# Mutational analysis of a minibinder against a tautomerase

The target was a tautomerase from Gammaproteobacteria.

Target sequence: MPYVNIQITKGASKQQKAALVQDVTDSLARVLGKKPEHTHVVIQEIEEENWGFAGLLTDEWKKQQKE

Starting binder sequence: DEEEEEEEEEIEEIARFLRRILRRLGFSEEDKQFVVEIFVNSARRLFKGRGGSPILSIKVEAERDPNDGSVISVTLLIVDENGFFIRIEIVFDD

A model of the two together, with the target as the first chain:
Amino acid sequence: MPYVNIQITKGASKQQKAALVQDVTDSLARVLGKKPEHTHVVIQEIEEENWGFAGLLTDEWKKQQKE
Amino acid sequence: DEEEEEEEEEIEEIARFLRRILRRLGFSEEDKQFVVEIFVNSARRLFKGRGGSPILSIKVEAERDPNDGSVISVTLLIVDENGFFIRIEIVFDD
């Protein structure tokens, strides 16, 4: 059962994701006393064509910002 | 360098703003500290080095137990000018 769910735009390296999982797990242990061996962190990368912002898919939104 | 300093200052400004929002929402000091730490770690890991873009928006939502109003979870949504998204859902207690 996940304690922390993270959705991000695709582009993070495995090393970045691994570091984040460690940071989140450490924070749960330090601040809330949660055991690291029981902590779940889920990272879901989202393609820009699957994420909408301001009424547009992200890849289309970026094209309009360059105008 | 100068760009790195600007990114860190922006992250800290957002963290202060986030603490104000969480205080308004009635979060305990421990829960505020936790939420702010998750944001800061996520921003430093995921925004830094991706162009250092200014933040366009921050949204904070809370889910509460209908019986006693306690916070079950909080969701943070952060979007930058490059269209980078980070959404963090934190589930309290179990």
């Amino acid at each position: 059962m996940p304690y922390v769910n993270i959705q991000i735009t695709k582009g993070a390296s495995k090393q970045q994701k691994a570091a984040l999982v460690q940071d989140v797990t450490d924070s749960l242990a330090r601040v809330l006393g949660k055991k690291p061996e029981h902590t779940h962190v889920v990272i879901q990368e989202i393609e820009e064509e699957n994420w909408g912002f301001a009424g547009l898919l992200t890849d289309e939104w970026k094209k309009q910002q360059k105008e | 360098d100068e760009e790195e300093e600007e990114e860190e200052e922006e992250i800290e400004e957002i963290a202060r703003f986030l603490r104000r929002i969480l205080r308004r929402l009635g979060f305990s000091e421990e829960d505020k500290q936790f939420v702010v730490e998750i944001f800061v770690n996520s921003a430093r890991r995921l925004f830094k080095g991706r162009g250092g873009s200014p933040i366009l928006s921050i949204k904070v939502e809370a889910e509460r137990d209908p019986n006693d109003g306690s916070v079950i979870s909080v969701t943070l949504l952060i979007v930058d000018e490059n269209g980078f998204f980070i959404r963090i859902e934190i589930v309290f207690d179990d």

All structures and outcomes described here were computed, not measured.

## 1. I90Y

Under I90Y, predicted affinity for the target held steady, and the starting design remained the current lead. Ile90, in the binder's third strand, had only grazed target Tyr3. The tyrosine could not be placed reliably, leaving the fit of its larger ring uncertain.

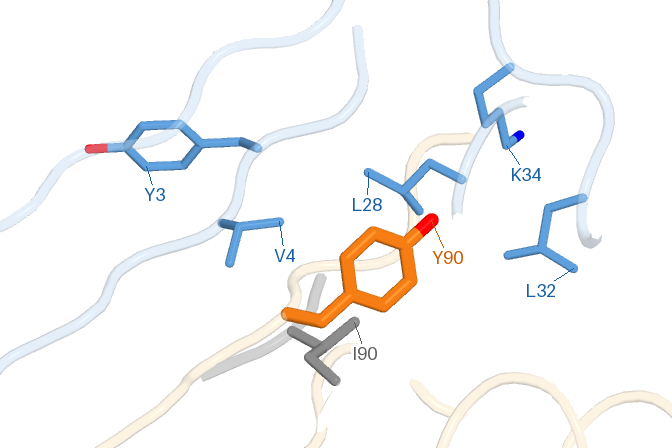
I90Y beside target Tyr3, Val4, Leu28, Leu32 and Lys34, with the old side chain gray, the new one orange and target residues blue. Throughout, dashed lines are the polar contacts of just the one model drawn; a bond that most other predictions lack is treated as absent in the text.

## 2. S42V

With S42V, the binder was predicted to hold the target more firmly, and this design became the current lead. Both side chains, in the binder's second helix, packed against target Leu20. Valine probably suited that hydrophobic neighbor better than the serine hydroxyl did. The gain came although binder Val79 lost contact with target Phe53.

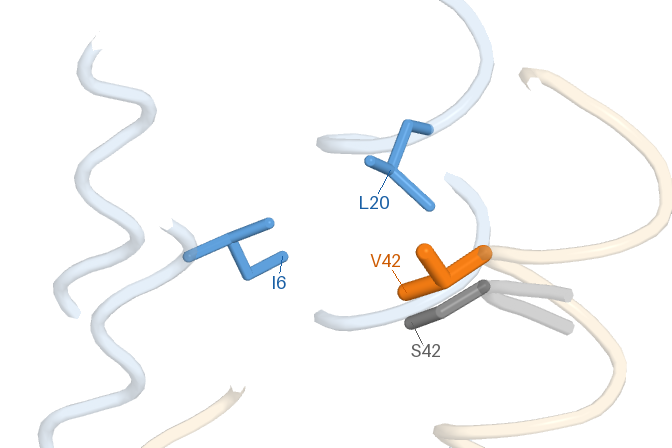
S42V with target Ile6 and Leu20.

## 3. R50H+R87L+D93Q

R50H+R87L+D93Q yielded a binder expected to grip the target about as firmly as the current lead, and was not kept. Binder His50 lost the loop arginine's hydrogen bonds to the backbone of target Thr9 and Lys10. In the third strand, Leu87 kept only the backbone pairing with target Gln7. Gln93 gave up a salt bridge to target Lys34, but binder Asp94 took it over, perhaps offsetting part of the loss.

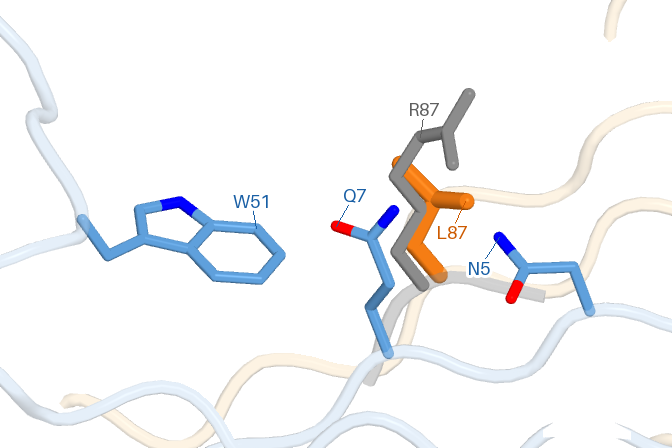
R87L with target Asn5, Gln7 and Trp51.

## 4. G83A

As a result of G83A, predicted affinity increased, and the mutation was carried forward. Gly83, in the binder's third strand, had lain at the edge of contact with target Thr9, Thr58 and Trp61, whereas alanine packed against Trp61. Its methyl group plausibly helped by covering part of the indole ring, and may also have restrained the backbone.

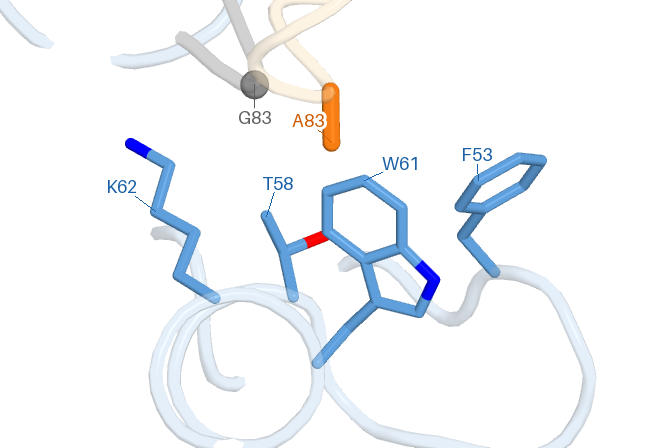
G83A with target Phe53, Thr58, Trp61 and Lys62.

## 5. E30Q+E81L+F85H+I88V

Following E30Q+E81L+F85H+I88V, modelled binding was greatly reduced, and the design was discarded. Binder Glu30 and Glu81 had been peripheral. In the third strand, however, Phe85 had rested on target Trp51 and Phe53, and Ile88 on target Ile6. A more polar ring and a shorter aliphatic side chain could have weakened this packing, but no reliable pose emerged and no single mutation could be blamed.

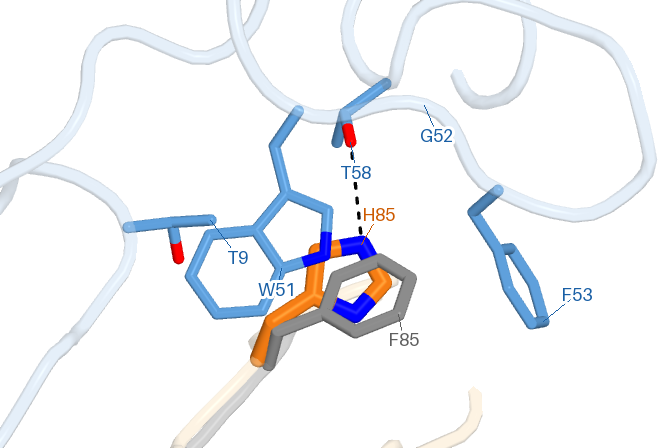
F85H with target Thr9, Trp51, Gly52, Phe53 and Thr58.

## 6. L46G+I86L+D93K

The L46G+I86L+D93K design was set against the current lead, and its predicted binding was far inferior, so it was dropped. Binder Leu46 and Ile86 had converged on target Ile8 from helix and strand, while Asp93 had formed a salt bridge with target Lys34. Glycine removed a hydrophobic side chain and lysine reversed a complementary charge. Either might have hurt, although the new geometry was too uncertain to tell.

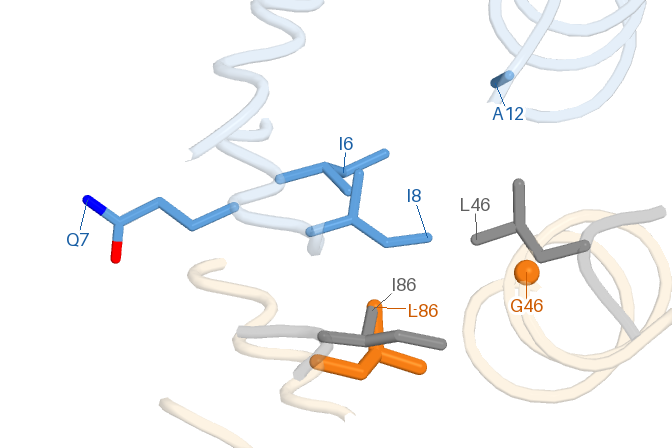
I86L and L46G with target Ile6, Gln7, Ile8 and Ala12.

## 7. F34S+F85A+I86N+I90F

Under F34S+F85A+I86N+I90F, computed affinity went down sharply, and the current lead stood. Binder Phe34 had packed against target Ser27, Leu28 and Leu32, Phe85 against target Trp51 and Phe53, Ile86 against target Ile8, and Ile90 against target Val4. Making the first three small or polar probably stripped away too much hydrophobic surface, though no dependable structure was available to confirm this.

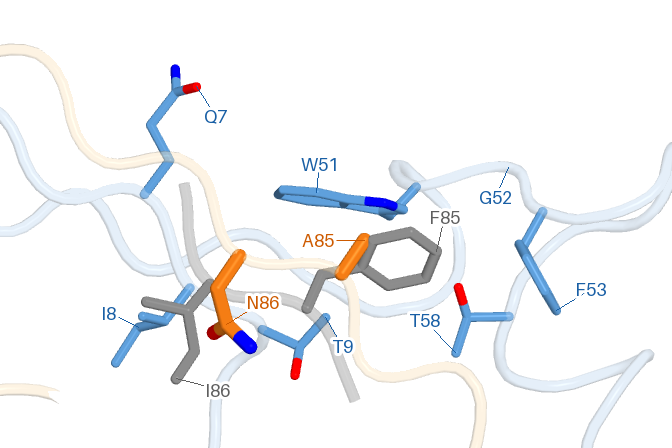
F85A and I86N with target Gln7, Ile8, Thr9, Trp51 and Phe53.

## 8. D94N

With D94N, the modelled binder held the target about as firmly as before, and the mutation was not retained. Neither side chain at the binder's C-terminus made lasting contact with the target, consistent with the charge being dispensable here.

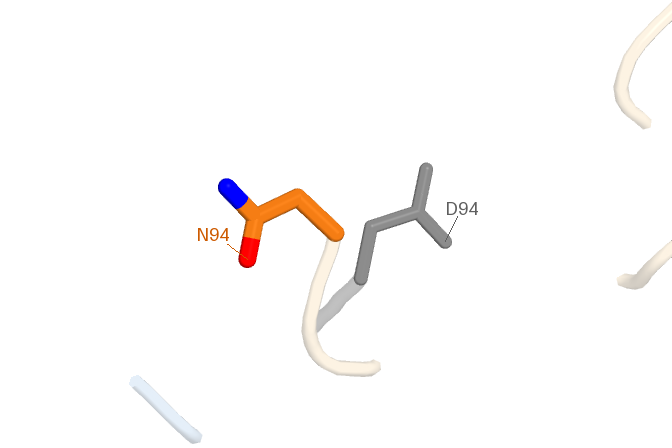
D94N, with no target residue near enough to be drawn.

## 9. L46A+R50Y+L77Q+D93E

L46A+R50Y+L77Q+D93E yielded a binder predicted to grip the target far less firmly than the current lead, which was kept. Binder Ala46 scarcely reached target Ile8, Gln77 lost a marginal contact with target Trp51, and Glu93 lacked the salt bridge to target Lys34. Binder Tyr50 lay against target Gly11 and Ala12, but the hydrogen bonds to Thr9 and Lys10 were gone. As in design 6, shortening Leu46 was a plausible cause, though not an isolated one.

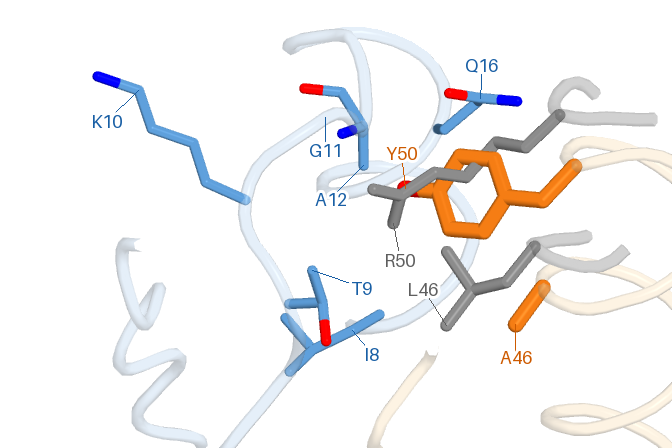
R50Y and L46A with target Ile8, Thr9, Lys10, Gly11, Ala12 and Gln16.

## 10. F17R

After F17R, predicted affinity held, and the current lead was unchanged. Neither residue at this position in the binder's first helix engaged the target steadily, which may explain why so large a chemical change was tolerated. Elsewhere, binder Leu77 gained packing against target Trp51 while binder Phe85 lost it against target Phe53.

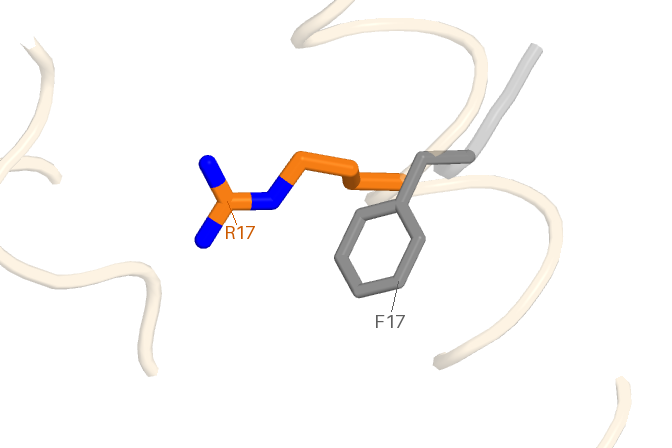
F17R, with no target residue close enough to appear.

## 11. E7L+E30K+V79K+E89R

Following E7L+E30K+V79K+E89R, predicted binding was enhanced, and all four mutations were carried forward. Binder Leu7 had no steady partner, Lys30 only brushed target Val31 and Leu32, and Lys79 only brushed target Phe53. Arg89 preserved the backbone pairing with target Asn5. Binder Phe85 gained packing against target Thr9, but Arg50 lost its contacts with that target loop. These changes did not clearly explain the gain.

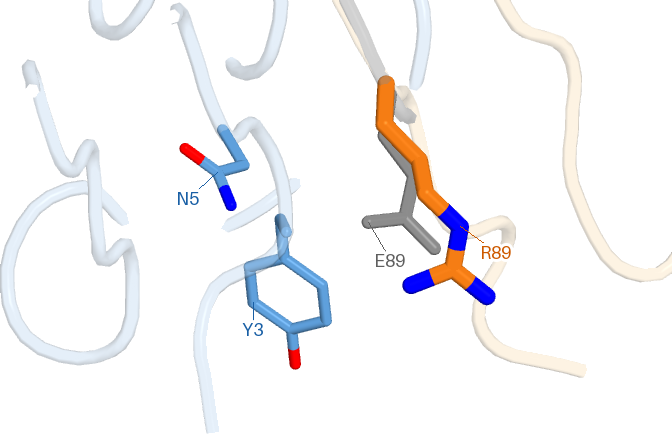
E89R with target Tyr3 and Asn5.

## 12. Q33E+R45M+F85E+I88L

When Q33E+R45M+F85E+I88L was compared with the current lead, its computed binding proved far inferior, and it was set aside. Binder Gln33 and Ile88 had contacted target Val31 and Ile6, respectively. Methionine could not reproduce the salt bridge from binder Arg45 to target Asp23, and Glu85 put a charge where a ring had met target Trp51 and Phe53. Both were plausible liabilities, but none of the new residues could be positioned with confidence.

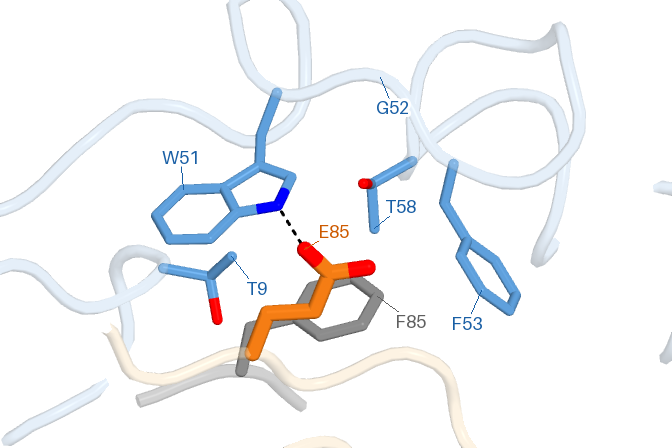
F85E with target Thr9, Trp51, Gly52, Phe53 and Thr58.

## 13. D31L

Under D31L, predicted affinity went up, and this design became the current lead. Position 31, in the binder's second helix, made only glancing contact with target Leu32 before and after. Further away, binder Phe92 gained packing against target Leu28 and Leu32, and Asp94 gained a backbone hydrogen bond with target Met1. Removing a carboxylate beside this hydrophobic patch may have let the binder settle more closely.

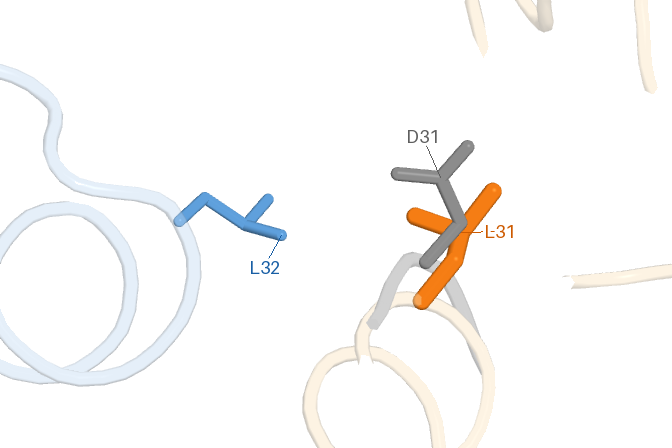
D31L with target Leu32.

## 14. F84Q

With F84Q, the binder was predicted to hold the target less firmly, so Phe84 was retained. This third-strand residue had packed against target Thr9, whereas glutamine lay against target Lys10. Despite new contacts with target Phe53 and Lys62, binder Phe92 parted from target Leu28, and Asp94 from target Met1. The aromatic ring may have helped to seat the strand.

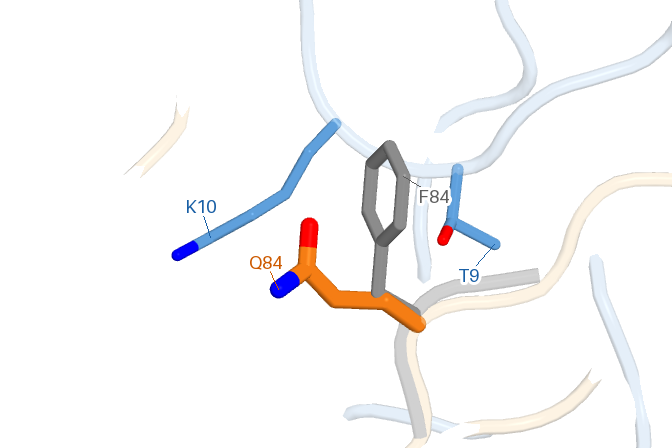
F84Q with target Thr9 and Lys10.

## 15. A83E

A83E yielded a binder expected to grip the target less firmly than the current lead, and was rejected. Glutamate reached target Phe53 as well as Trp61, but the distant contacts with target Leu28 and Met1 were again lost. Since alanine had also outperformed glycine, this aromatic site appeared to prefer a small nonpolar group, perhaps because a carboxylate is costly to desolvate.

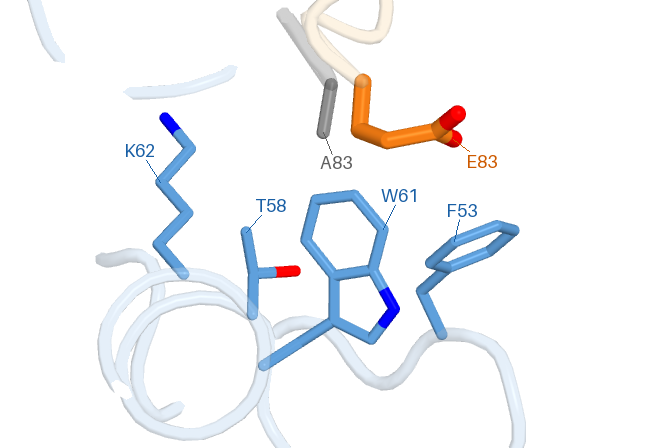
A83E with target Phe53, Thr58, Trp61 and Lys62.

## 16. F34A+N41R+R89E

As a result of F34A+N41R+R89E, predicted affinity increased, and the design became the current lead. In the binder's second helix, Asn41 had simply packed against target Asp23. The longer, cationic Arg41 formed salt bridges with target Asp23 and Asp26 and a hydrogen bond to Ser27, although it also approached the like charge of target Arg30. Binder Ala34 kept contact with target Val31 and Leu32 but not Ser27 or Leu28, and the restored Glu89 still paired with the backbone of target Asn5. The arginine network was a likely contributor, but was never tested alone.

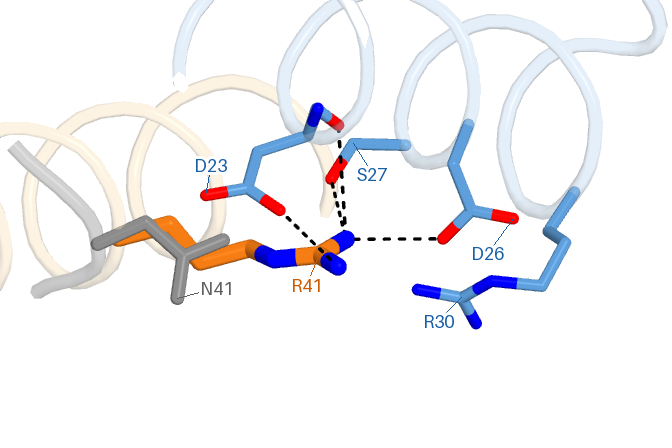
N41R with target Asp23, Asp26, Ser27 and Arg30.

## The resulting binder and the target's preferences

Design 16 was the best overall, with a confidently modelled interface and predicted binding far better than that of the starting design. It carried E7L+E30K+D31L+F34A+N41R+S42V+V79K+G83A.

Final binder sequence: DEEEEELEEEIEEIARFLRRILRRLGFSEKLKQAVVEIFVRVARRLFKGRGGSPILSIKVEAERDPNDGSVISVTLLIKDENAFFIRIEIVFDD

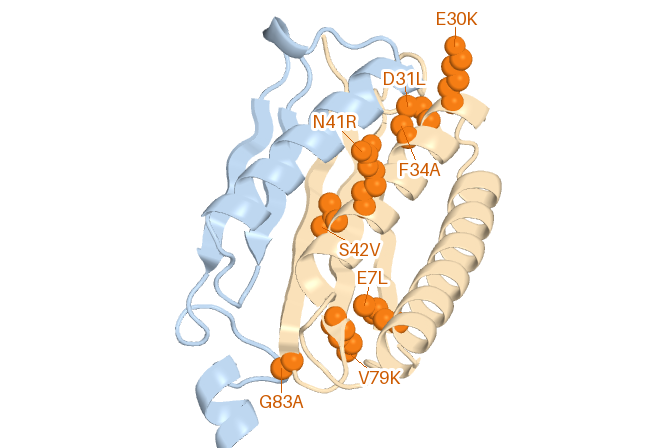
The final complex, with the target pale blue, the binder pale orange and side chains that differ from the start as orange spheres.

The predictions favored a binder that paired its third strand with the target's N-terminal strand and laid its second helix along a target helix. Backbone hydrogen bonds joined binder positions 85, 87, 89 and 91 to target Thr9, Gln7, Asn5 and Tyr3, and the side chains at 87 and 89 could vary.

Single mutations gave the clearest evidence, supporting nonpolar binder residues: valine at 42 against target Leu20, alanine at 83 against target Trp61, leucine at 31 near target Leu32, and phenylalanine at 84. Combined mutations suggested, less securely, an aromatic ring at 85 for target Trp51 and Phe53, bulky aliphatic residues at 46 and 86 for target Ile8, and arginines at 41 and 45 for the acidic patch around target Asp23.

The predictions disfavored aspartate at binder position 31, glutamate at 83 and glutamine at 84. Every design that replaced Phe85 or shortened Leu46 also fared far worse, although always alongside other mutations.